# Side-chain changes in a nanobody designed against a putative pterin-4-alpha-carbinolamine dehydratase

The target is a putative pterin-4-alpha-carbinolamine dehydratase from Microbacteriaceae, and the sequence used may be a single domain of it. The site is a mostly helical surface that mixes charged, small polar and aliphatic side chains. The binder is a 122-residue nanobody (VHH).

Target sequence: MTSTLDSGATSDALEGTAFTHEGDALVAHFDTKDFAGAMRLLNAVADSAESLNHHPDVELGYGRLDLRLTSHEAGGVTDLDLELARHVQAAARELGYA

Starting nanobody: QVQLVESGGGSAQPGGSLRLSCAVSGSIDDLSIPGWFRQAPGKQRELVARILTVLGTANYADSVKGRFTISRDNGWNTVYLQSNSLKPEDSAVYYCNVLATDRGRPRLGDYWGQGTQVTVSS

Predicted starting complex, target first:
Amino acid sequence: MTSTLDSGATSDALEGTAFTHEGDALVAHFDTKDFAGAMRLLNAVADSAESLNHHPDVELGYGRLDLRLTSHEAGGVTDLDLELARHVQAAARELGYA
Amino acid sequence: QVQLVESGGGSAQPGGSLRLSCAVSGSIDDLSIPGWFRQAPGKQRELVARILTVLGTANYADSVKGRFTISRDNGWNTVYLQSNSLKPEDSAVYYCNVLATDRGRPRLGDYWGQGTQVTVSS
Repeated sequence: MTSTLDSGATSDALEGTAFTHEGDALVAHFDTKDFAGAMRLLNAVADSAESLNHHPDVELGYGRLDLRLTSHEAGGVTDLDLELARHVQAAARELGYA
Repeated sequence: QVQLVESGGGSAQPGGSLRLSCAVSGSIDDLSIPGWFRQAPGKQRELVARILTVLGTANYADSVKGRFTISRDNGWNTVYLQSNSLKPEDSAVYYCNVLATDRGRPRLGDYWGQGTQVTVSS
């Protein structure tokens, strides 16, 4: 939680995922076709975020969910952001959006 | 199902050590996050330590950092908490926890042990 990771340190973990390491955050865009799909993915993301006590910034729209993961106390990306990204990616795959 | 059984609790003097163990049985997947929480009388349950899965790093509460070490055996059958330099404020019931996916579903489910008491004399 206290150490930030640069993009070199995160690249292997993000390989094959919708997440890219941009500056101080991991960002992803999911096309979910409709609003109900976006809500289903968001609810799965919320379950993981609450369990980890680590929460994303979210933009929800018709057929889309955009996520930004960062650790504000650390000033950048930490291992908790990677953990949340891993769970989000798994949720997206299960729901058919990745 | 996942079952967790804690052991190793007991009484200690200030500055002493205890090693807590959590026997893990059942199926857990690679998204599972083992950890230890504690609850003192009249307080909310708080995170003590957990092992994250992507990089294998340990997370610690600030109150125990440098004094406690979480680890697990190679077979993932046992999760340990080595609790050194114990203080009276460490007195609590310690719970083993696993944050797990439920049969490959993407959300985490929580599994908890029964708890083991740690008492540090004042």

Residues are numbered sequentially along each chain, not by an antibody scheme. Every structure and outcome here comes from computer prediction, and none from experiment.

Initially, the nanobody's CDR1 and CDR2 meet the target's helical stretch from Asp79 to Arg86, while CDR3 reaches target residues including Asp47, Ser51, His87 and Glu94. Each candidate is built on and compared with the current lead, beginning with the starting design. All changes are in the nanobody.

## 1. D110H

With D110H in CDR3, predicted binding is improved. Asp110 has no steady target contact, whereas His110 hydrogen-bonds to the backbone of target Ser51. The imidazole probably helps by supplying a donor, and removing a negative charge may also suit this rather acidic site. This candidate becomes the current lead.

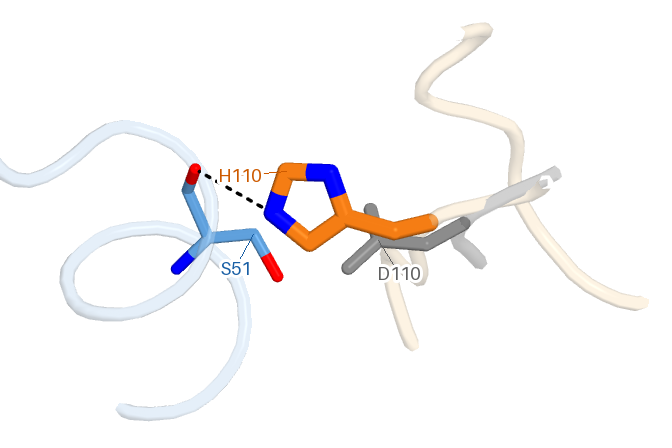
D110H beside target Ser51, with the old side chain in gray, the new one in orange and target residues in blue. Here and below, any dashes link polar atoms that lie close in one sampled model; only those that persist from model to model count as bonds in the text.

## 2. L31S and R107H

L31S in CDR1 and R107H in CDR3 are together predicted to be beneficial. Leu31 rests against target Arg86, while Ser31 makes a backbone hydrogen bond to target His87. His107 keeps the contact Arg107 has with target Asp47 and adds Ala44. This candidate cannot apportion the gain between them, and both are carried forward.

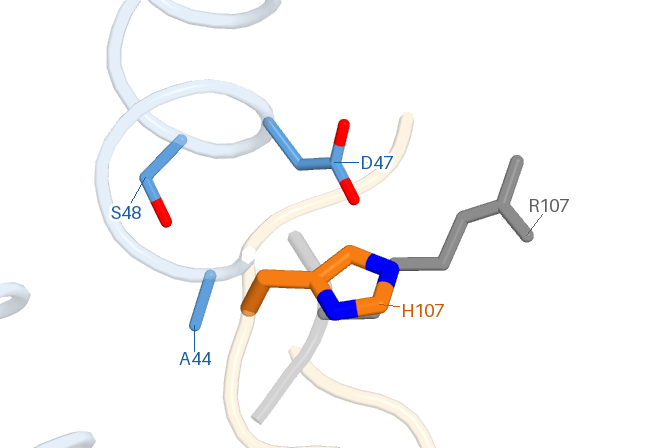
R107H with target Ala44, Asp47 and Ser48.

## 3. I33K and H110Y

Combining I33K in CDR1 with H110Y in CDR3 makes the nanobody far less likely to bind, by the model. In the current lead, Ile33 lies against target Glu83 and His110 engages target Ser51. The candidate cannot be placed reliably on the target, so its contacts are unknown and neither change can be singled out. Both are dropped.

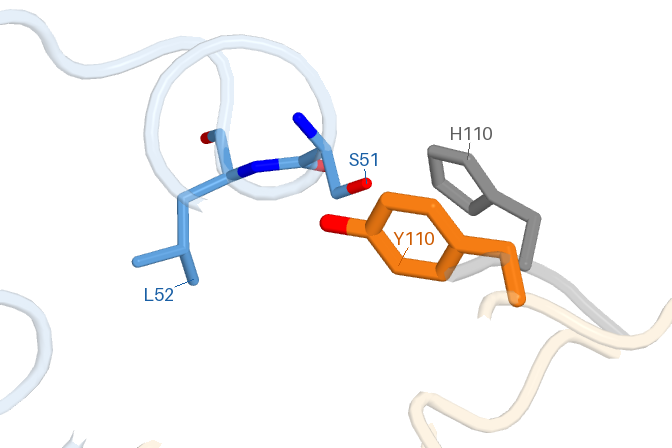
H110Y, laid onto the current lead's pose, with target Ser51 and Leu52.

## 4. V54F

V54F in CDR2 is predicted to bind much worse. Val54 sits against target Leu82 and Arg86, with a backbone hydrogen bond to Glu83. Phe54 keeps these and reaches target Ala13, but the nanobody's Leu55 leaves Leu82, and CDR1 loses its salt bridge to Arg86 and hydrogen bond to His87. The ring seems to displace its neighbours, and Val54 stays.

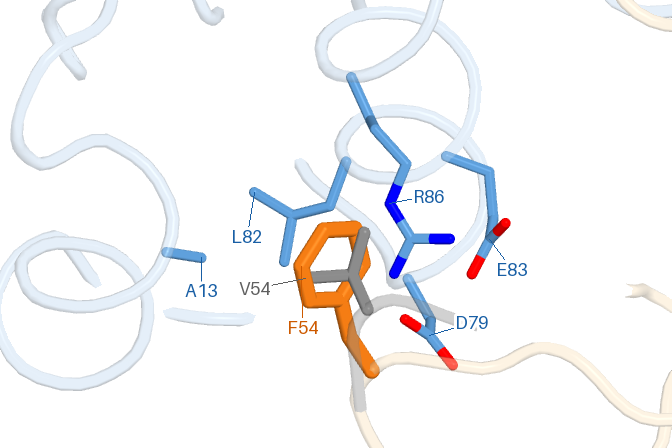
V54F with target Ala13, Asp79, Leu82, Glu83 and Arg86.

## 5. L52F

Predicted binding is sharply reduced by L52F in CDR2. Leucine and phenylalanine both contact target Asp79, Leu80 and Glu83, although the nanobody's Asn59 loses a hydrogen bond to Asp79. The contacts hardly explain so large an effect, but a rigid ring may fit poorly here. Leu52 is retained.

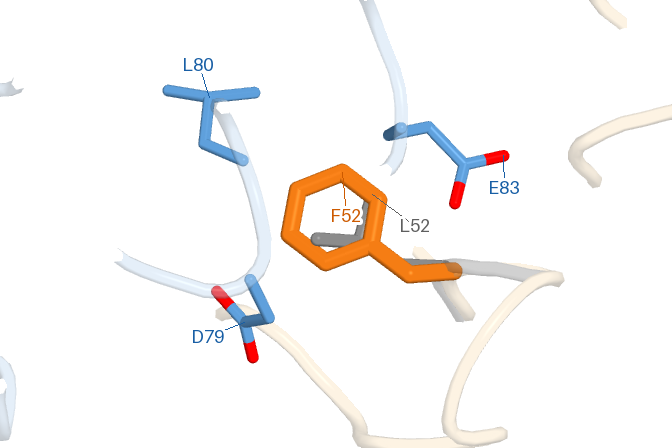
L52F with target Asp79, Leu80 and Glu83.

## 6. R105S

R105S in CDR3 is predicted to bind better. Arg105 has no stable partner, and Ser105 only grazes target Glu94. The benefit is probably indirect, through a resettling of the loop: the nanobody's Pro106 gains contact with target Ala44, and its Leu108 moves from target Leu52 to Ser51. The salt bridge from nanobody Asp30 to target Arg86 disappears, so it appears dispensable. This candidate becomes the current lead.

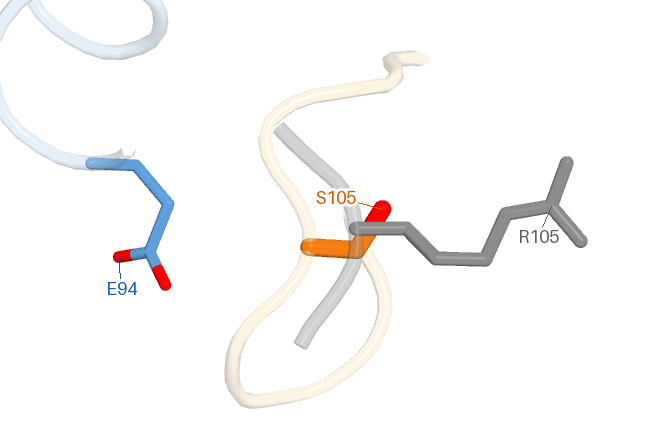
R105S with target Glu94.

## 7. L99T

L99T in CDR3 is predicted to be deleterious. Leu99 lies against target Ser51 and Leu52, whereas Thr99 merely brushes Ser51. Other contacts shift, with the nanobody's His107 losing a hydrogen bond to target Asp47. A polar hydroxyl may be unwelcome beside the target's leucine, and the change is discarded.

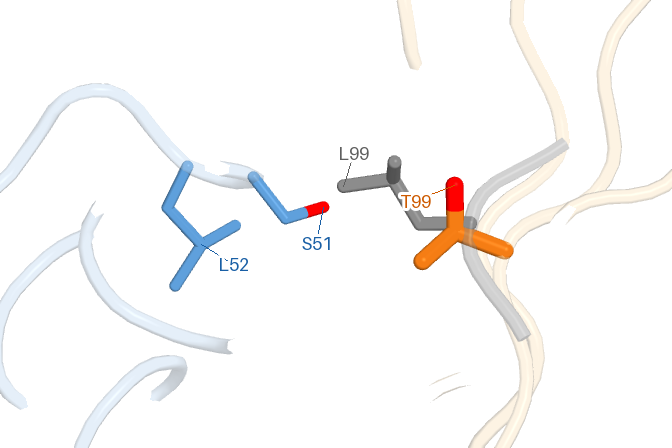
L99T with target Ser51 and Leu52.

## 8. T53R

T53R in CDR2 leaves predicted binding essentially unchanged. Thr53 hydrogen-bonds to target Glu83 and Arg86 through both backbone and side chain, while Arg53 keeps only the backbone bond to Glu83. Its charge may offer some compensation near that acid, although no salt bridge appears. The current lead keeps Thr53.

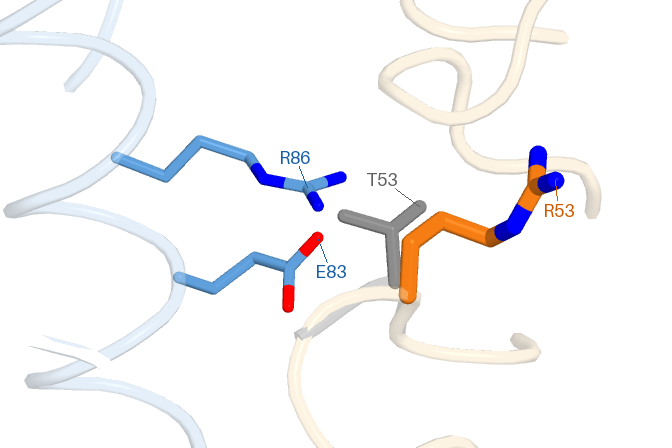
T53R with target Glu83 and Arg86.

## 9. S31P

With S31P in CDR1, the nanobody is less likely to bind, by the model. Pro31 touches target Arg86 and His87 but lacks the backbone hydrogen bond that Ser31 makes to His87. Proline has no amide hydrogen and restricts backbone shape, either of which could account for the loss. Ser31 remains.

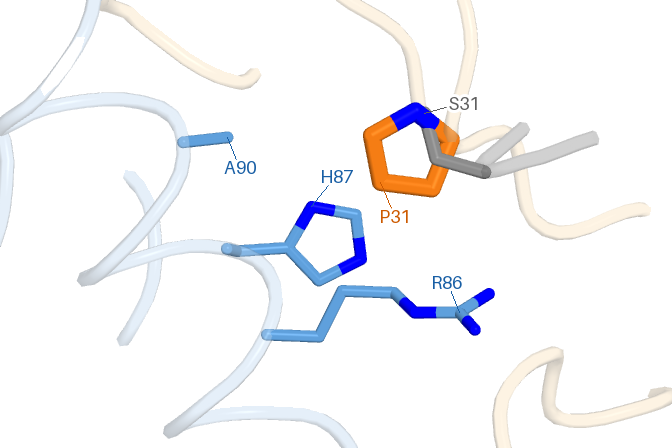
S31P with target Arg86, His87 and Ala90.

## 10. T53I

Predicted binding is reduced with T53I in CDR2. Of threonine's hydrogen bonds to target Glu83 and Arg86, only the backbone bond to Glu83 survives, and nanobody Ser31 loses its bond to target His87. Arginine gives up the same bonds at position 53 without penalty, so the likelier problem is a nonpolar group beside charged residues. The change is not kept.

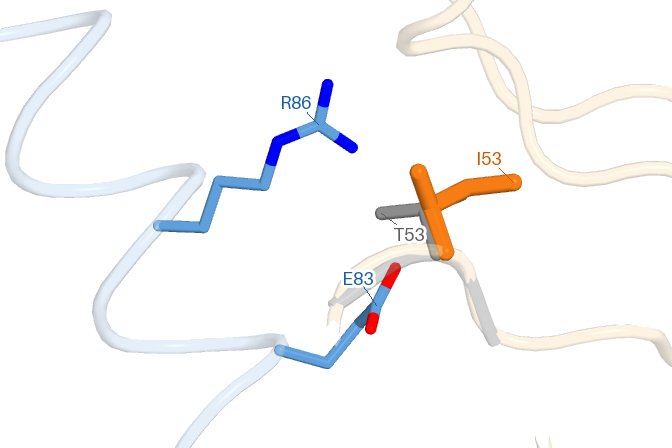
T53I with target Glu83 and Arg86.

## 11. T53S

T53S in CDR2 is predicted to be neutral. Serine preserves threonine's hydrogen bonds to target Glu83 and Arg86 but no longer nestles against Glu83, suggesting that the methyl group adds little. The current lead stands.

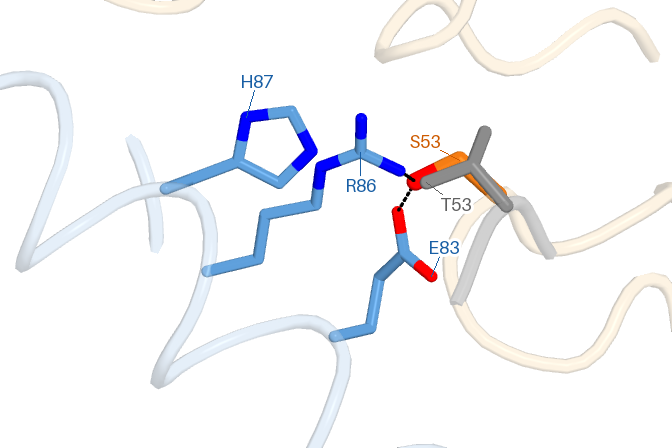
T53S with target Glu83, Arg86 and His87.

## 12. L108S

The candidate carrying L108S in CDR3 is predicted to bind worse. Leu108 spans target Ser48, Ser51 and His87, with a backbone hydrogen bond to Ser51. Ser108 offers only a hydrogen bond to Ser48, which apparently cannot replace leucine's packing between the helices. Leu108 stays.

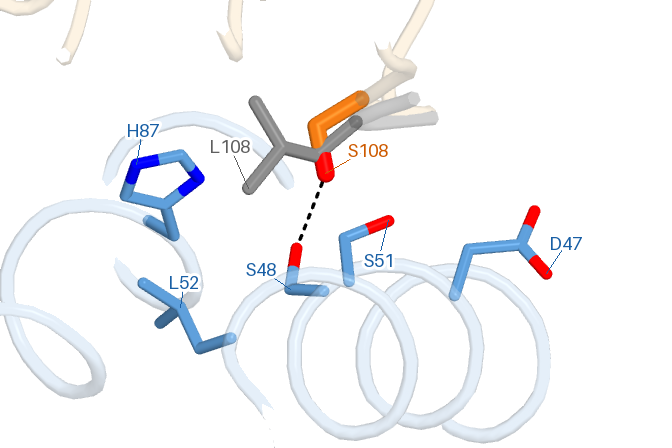
L108S with target Asp47, Ser48, Ser51, Leu52 and His87.

## 13. S105R and G109S

Together, S105R and G109S in CDR3 greatly reduce predicted binding. Ser105 and Gly109 lightly touch target Glu94 and Ser51, respectively, and neither replacement has a steady contact. The nanobody's hydrogen bonds from Ser31 to target His87 and from His107 to target Asp47 also vanish. Restoring Arg105 undoes an earlier gain, and losing glycine may strain the loop, but their shares are unresolved. Neither is kept.

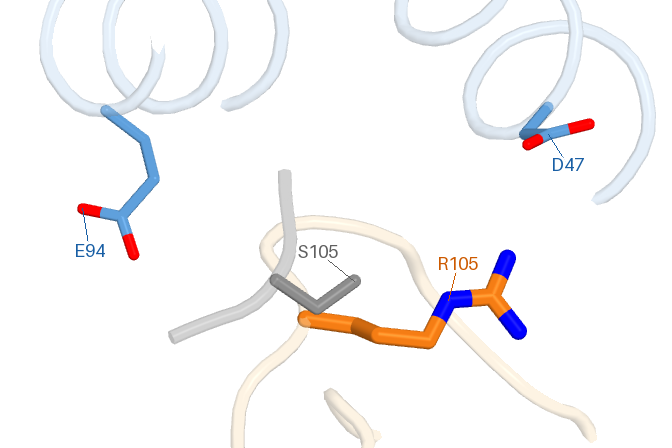
S105R with target Asp47 and Glu94.

## 14. H107R

H107R in CDR3 is predicted to be strongly deleterious. His107 lies against target Ala44 and Asp47 and hydrogen-bonds to the latter. Arg107 forms a salt bridge with Asp47 but loses Ala44, so the compact ring's fit seems to matter more than charge pairing. This reversal suggests that His107 contributes to the gain in candidate 2, and histidine is retained.

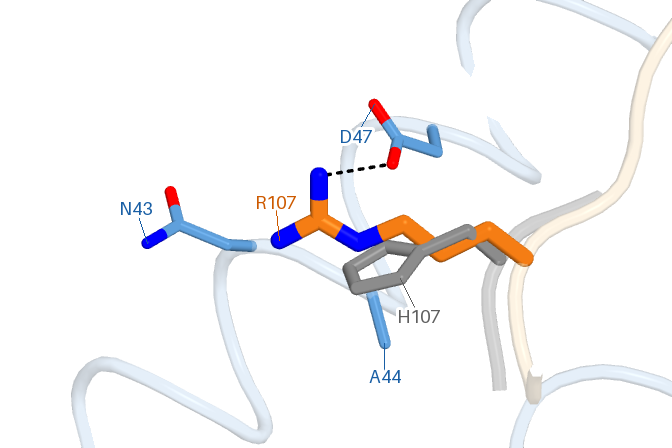
H107R with target Asn43, Ala44 and Asp47.

## 15. L99V

Predicted binding is about the same with L99V in CDR3. Like threonine, valine gives up leucine's contact with target Leu52 and scarcely reaches Ser51. Since the two are similar in shape, threonine's penalty more plausibly reflects polarity than lost reach. The current lead keeps Leu99.

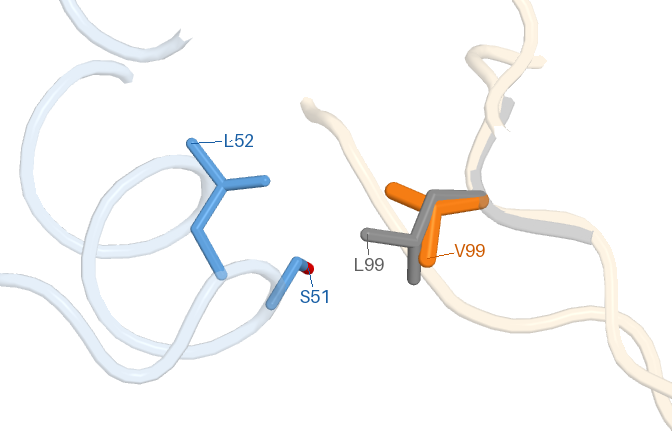
L99V with target Ser51 and Leu52.

## 16. L55A

By the model, L55A in CDR2 makes binding far less likely. Leu55 meets target Leu5 and Leu82, whereas Ala55 touches Asp79 and forms a backbone hydrogen bond to Glu83. Nanobody Thr53 also loses a hydrogen bond to target Arg86. Leucine probably anchors the loop on this hydrophobic patch, and it is retained.

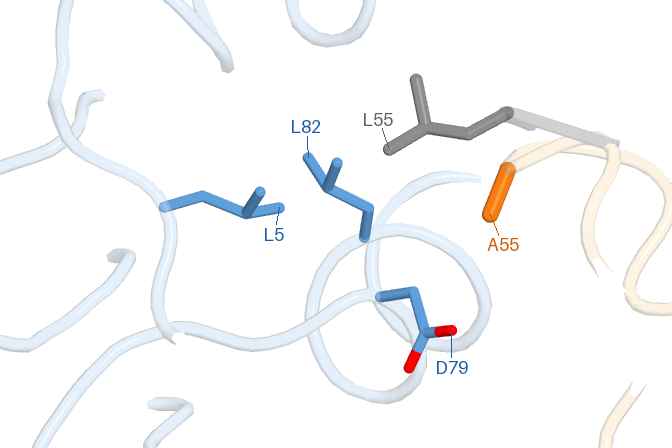
L55A with target Leu5, Asp79 and Leu82.

## 17. L52S and H107S

The pairing of L52S in CDR2 with H107S in CDR3 is predicted to bind far worse. It removes the leucine that rests on target Asp79, Leu80 and Glu83, and the histidine that engages target Ala44 and Asp47. No trustworthy complex emerges. Lost packing in both loops is a plausible cause, but the effects cannot be separated. Both changes are dropped.

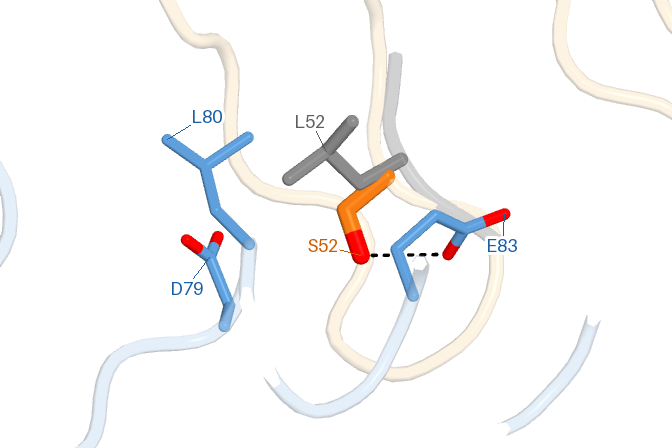
L52S with target Asp79, Leu80 and Glu83.

## The resulting design

The best design is candidate 6, which carries L31S, R105S, R107H and D110H. It is predicted to bind far better than the starting nanobody, and its interface is modelled with confidence.

Final nanobody: QVQLVESGGGSAQPGGSLRLSCAVSGSIDDSSIPGWFRQAPGKQRELVARILTVLGTANYADSVKGRFTISRDNGWNTVYLQSNSLKPEDSAVYYCNVLATDRGSPHLGHYWGQGTQVTVSS

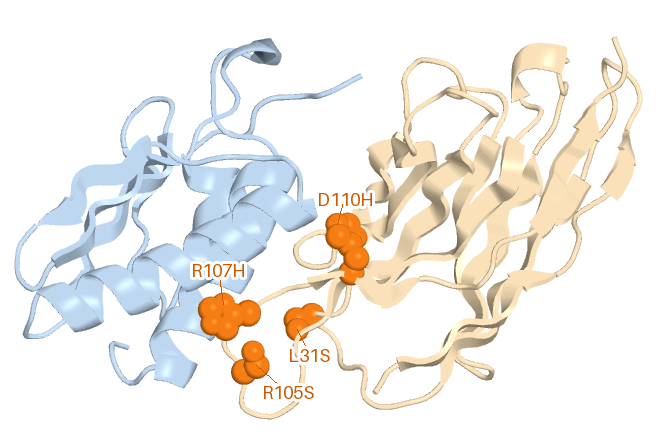
The final complex, with the target in pale blue, the nanobody in pale orange and side chains that differ from the start as orange spheres.

## What the predictions favor

Along the target's Asp79 to Arg86 stretch, the predictions favor a closely fitting aliphatic CDR2: Leu52 against target Leu80, Val54 against Leu82 and Arg86, and Leu55 against Leu5 and Leu82. Position 53, beside target Glu83 and Arg86, prefers a polar residue, with threonine, serine and arginine all tolerated. In CDR1, serine at 31 allows a backbone hydrogen bond to target His87.

In CDR3, the predictions favor His107 against target Ala44 and Asp47, Leu108 across Ser48, Ser51 and His87, and His110 beside Ser51. Position 99 suits a nonpolar leucine or valine, and position 105 does better with serine than arginine.

The model disfavors phenylalanine at 52 or 54, shortening Leu55 or Leu108, isoleucine at 53, proline at 31, threonine at 99 and arginine at 107. Although the site is rich in acids, shape and suitable polarity appear to count for more than added positive charge.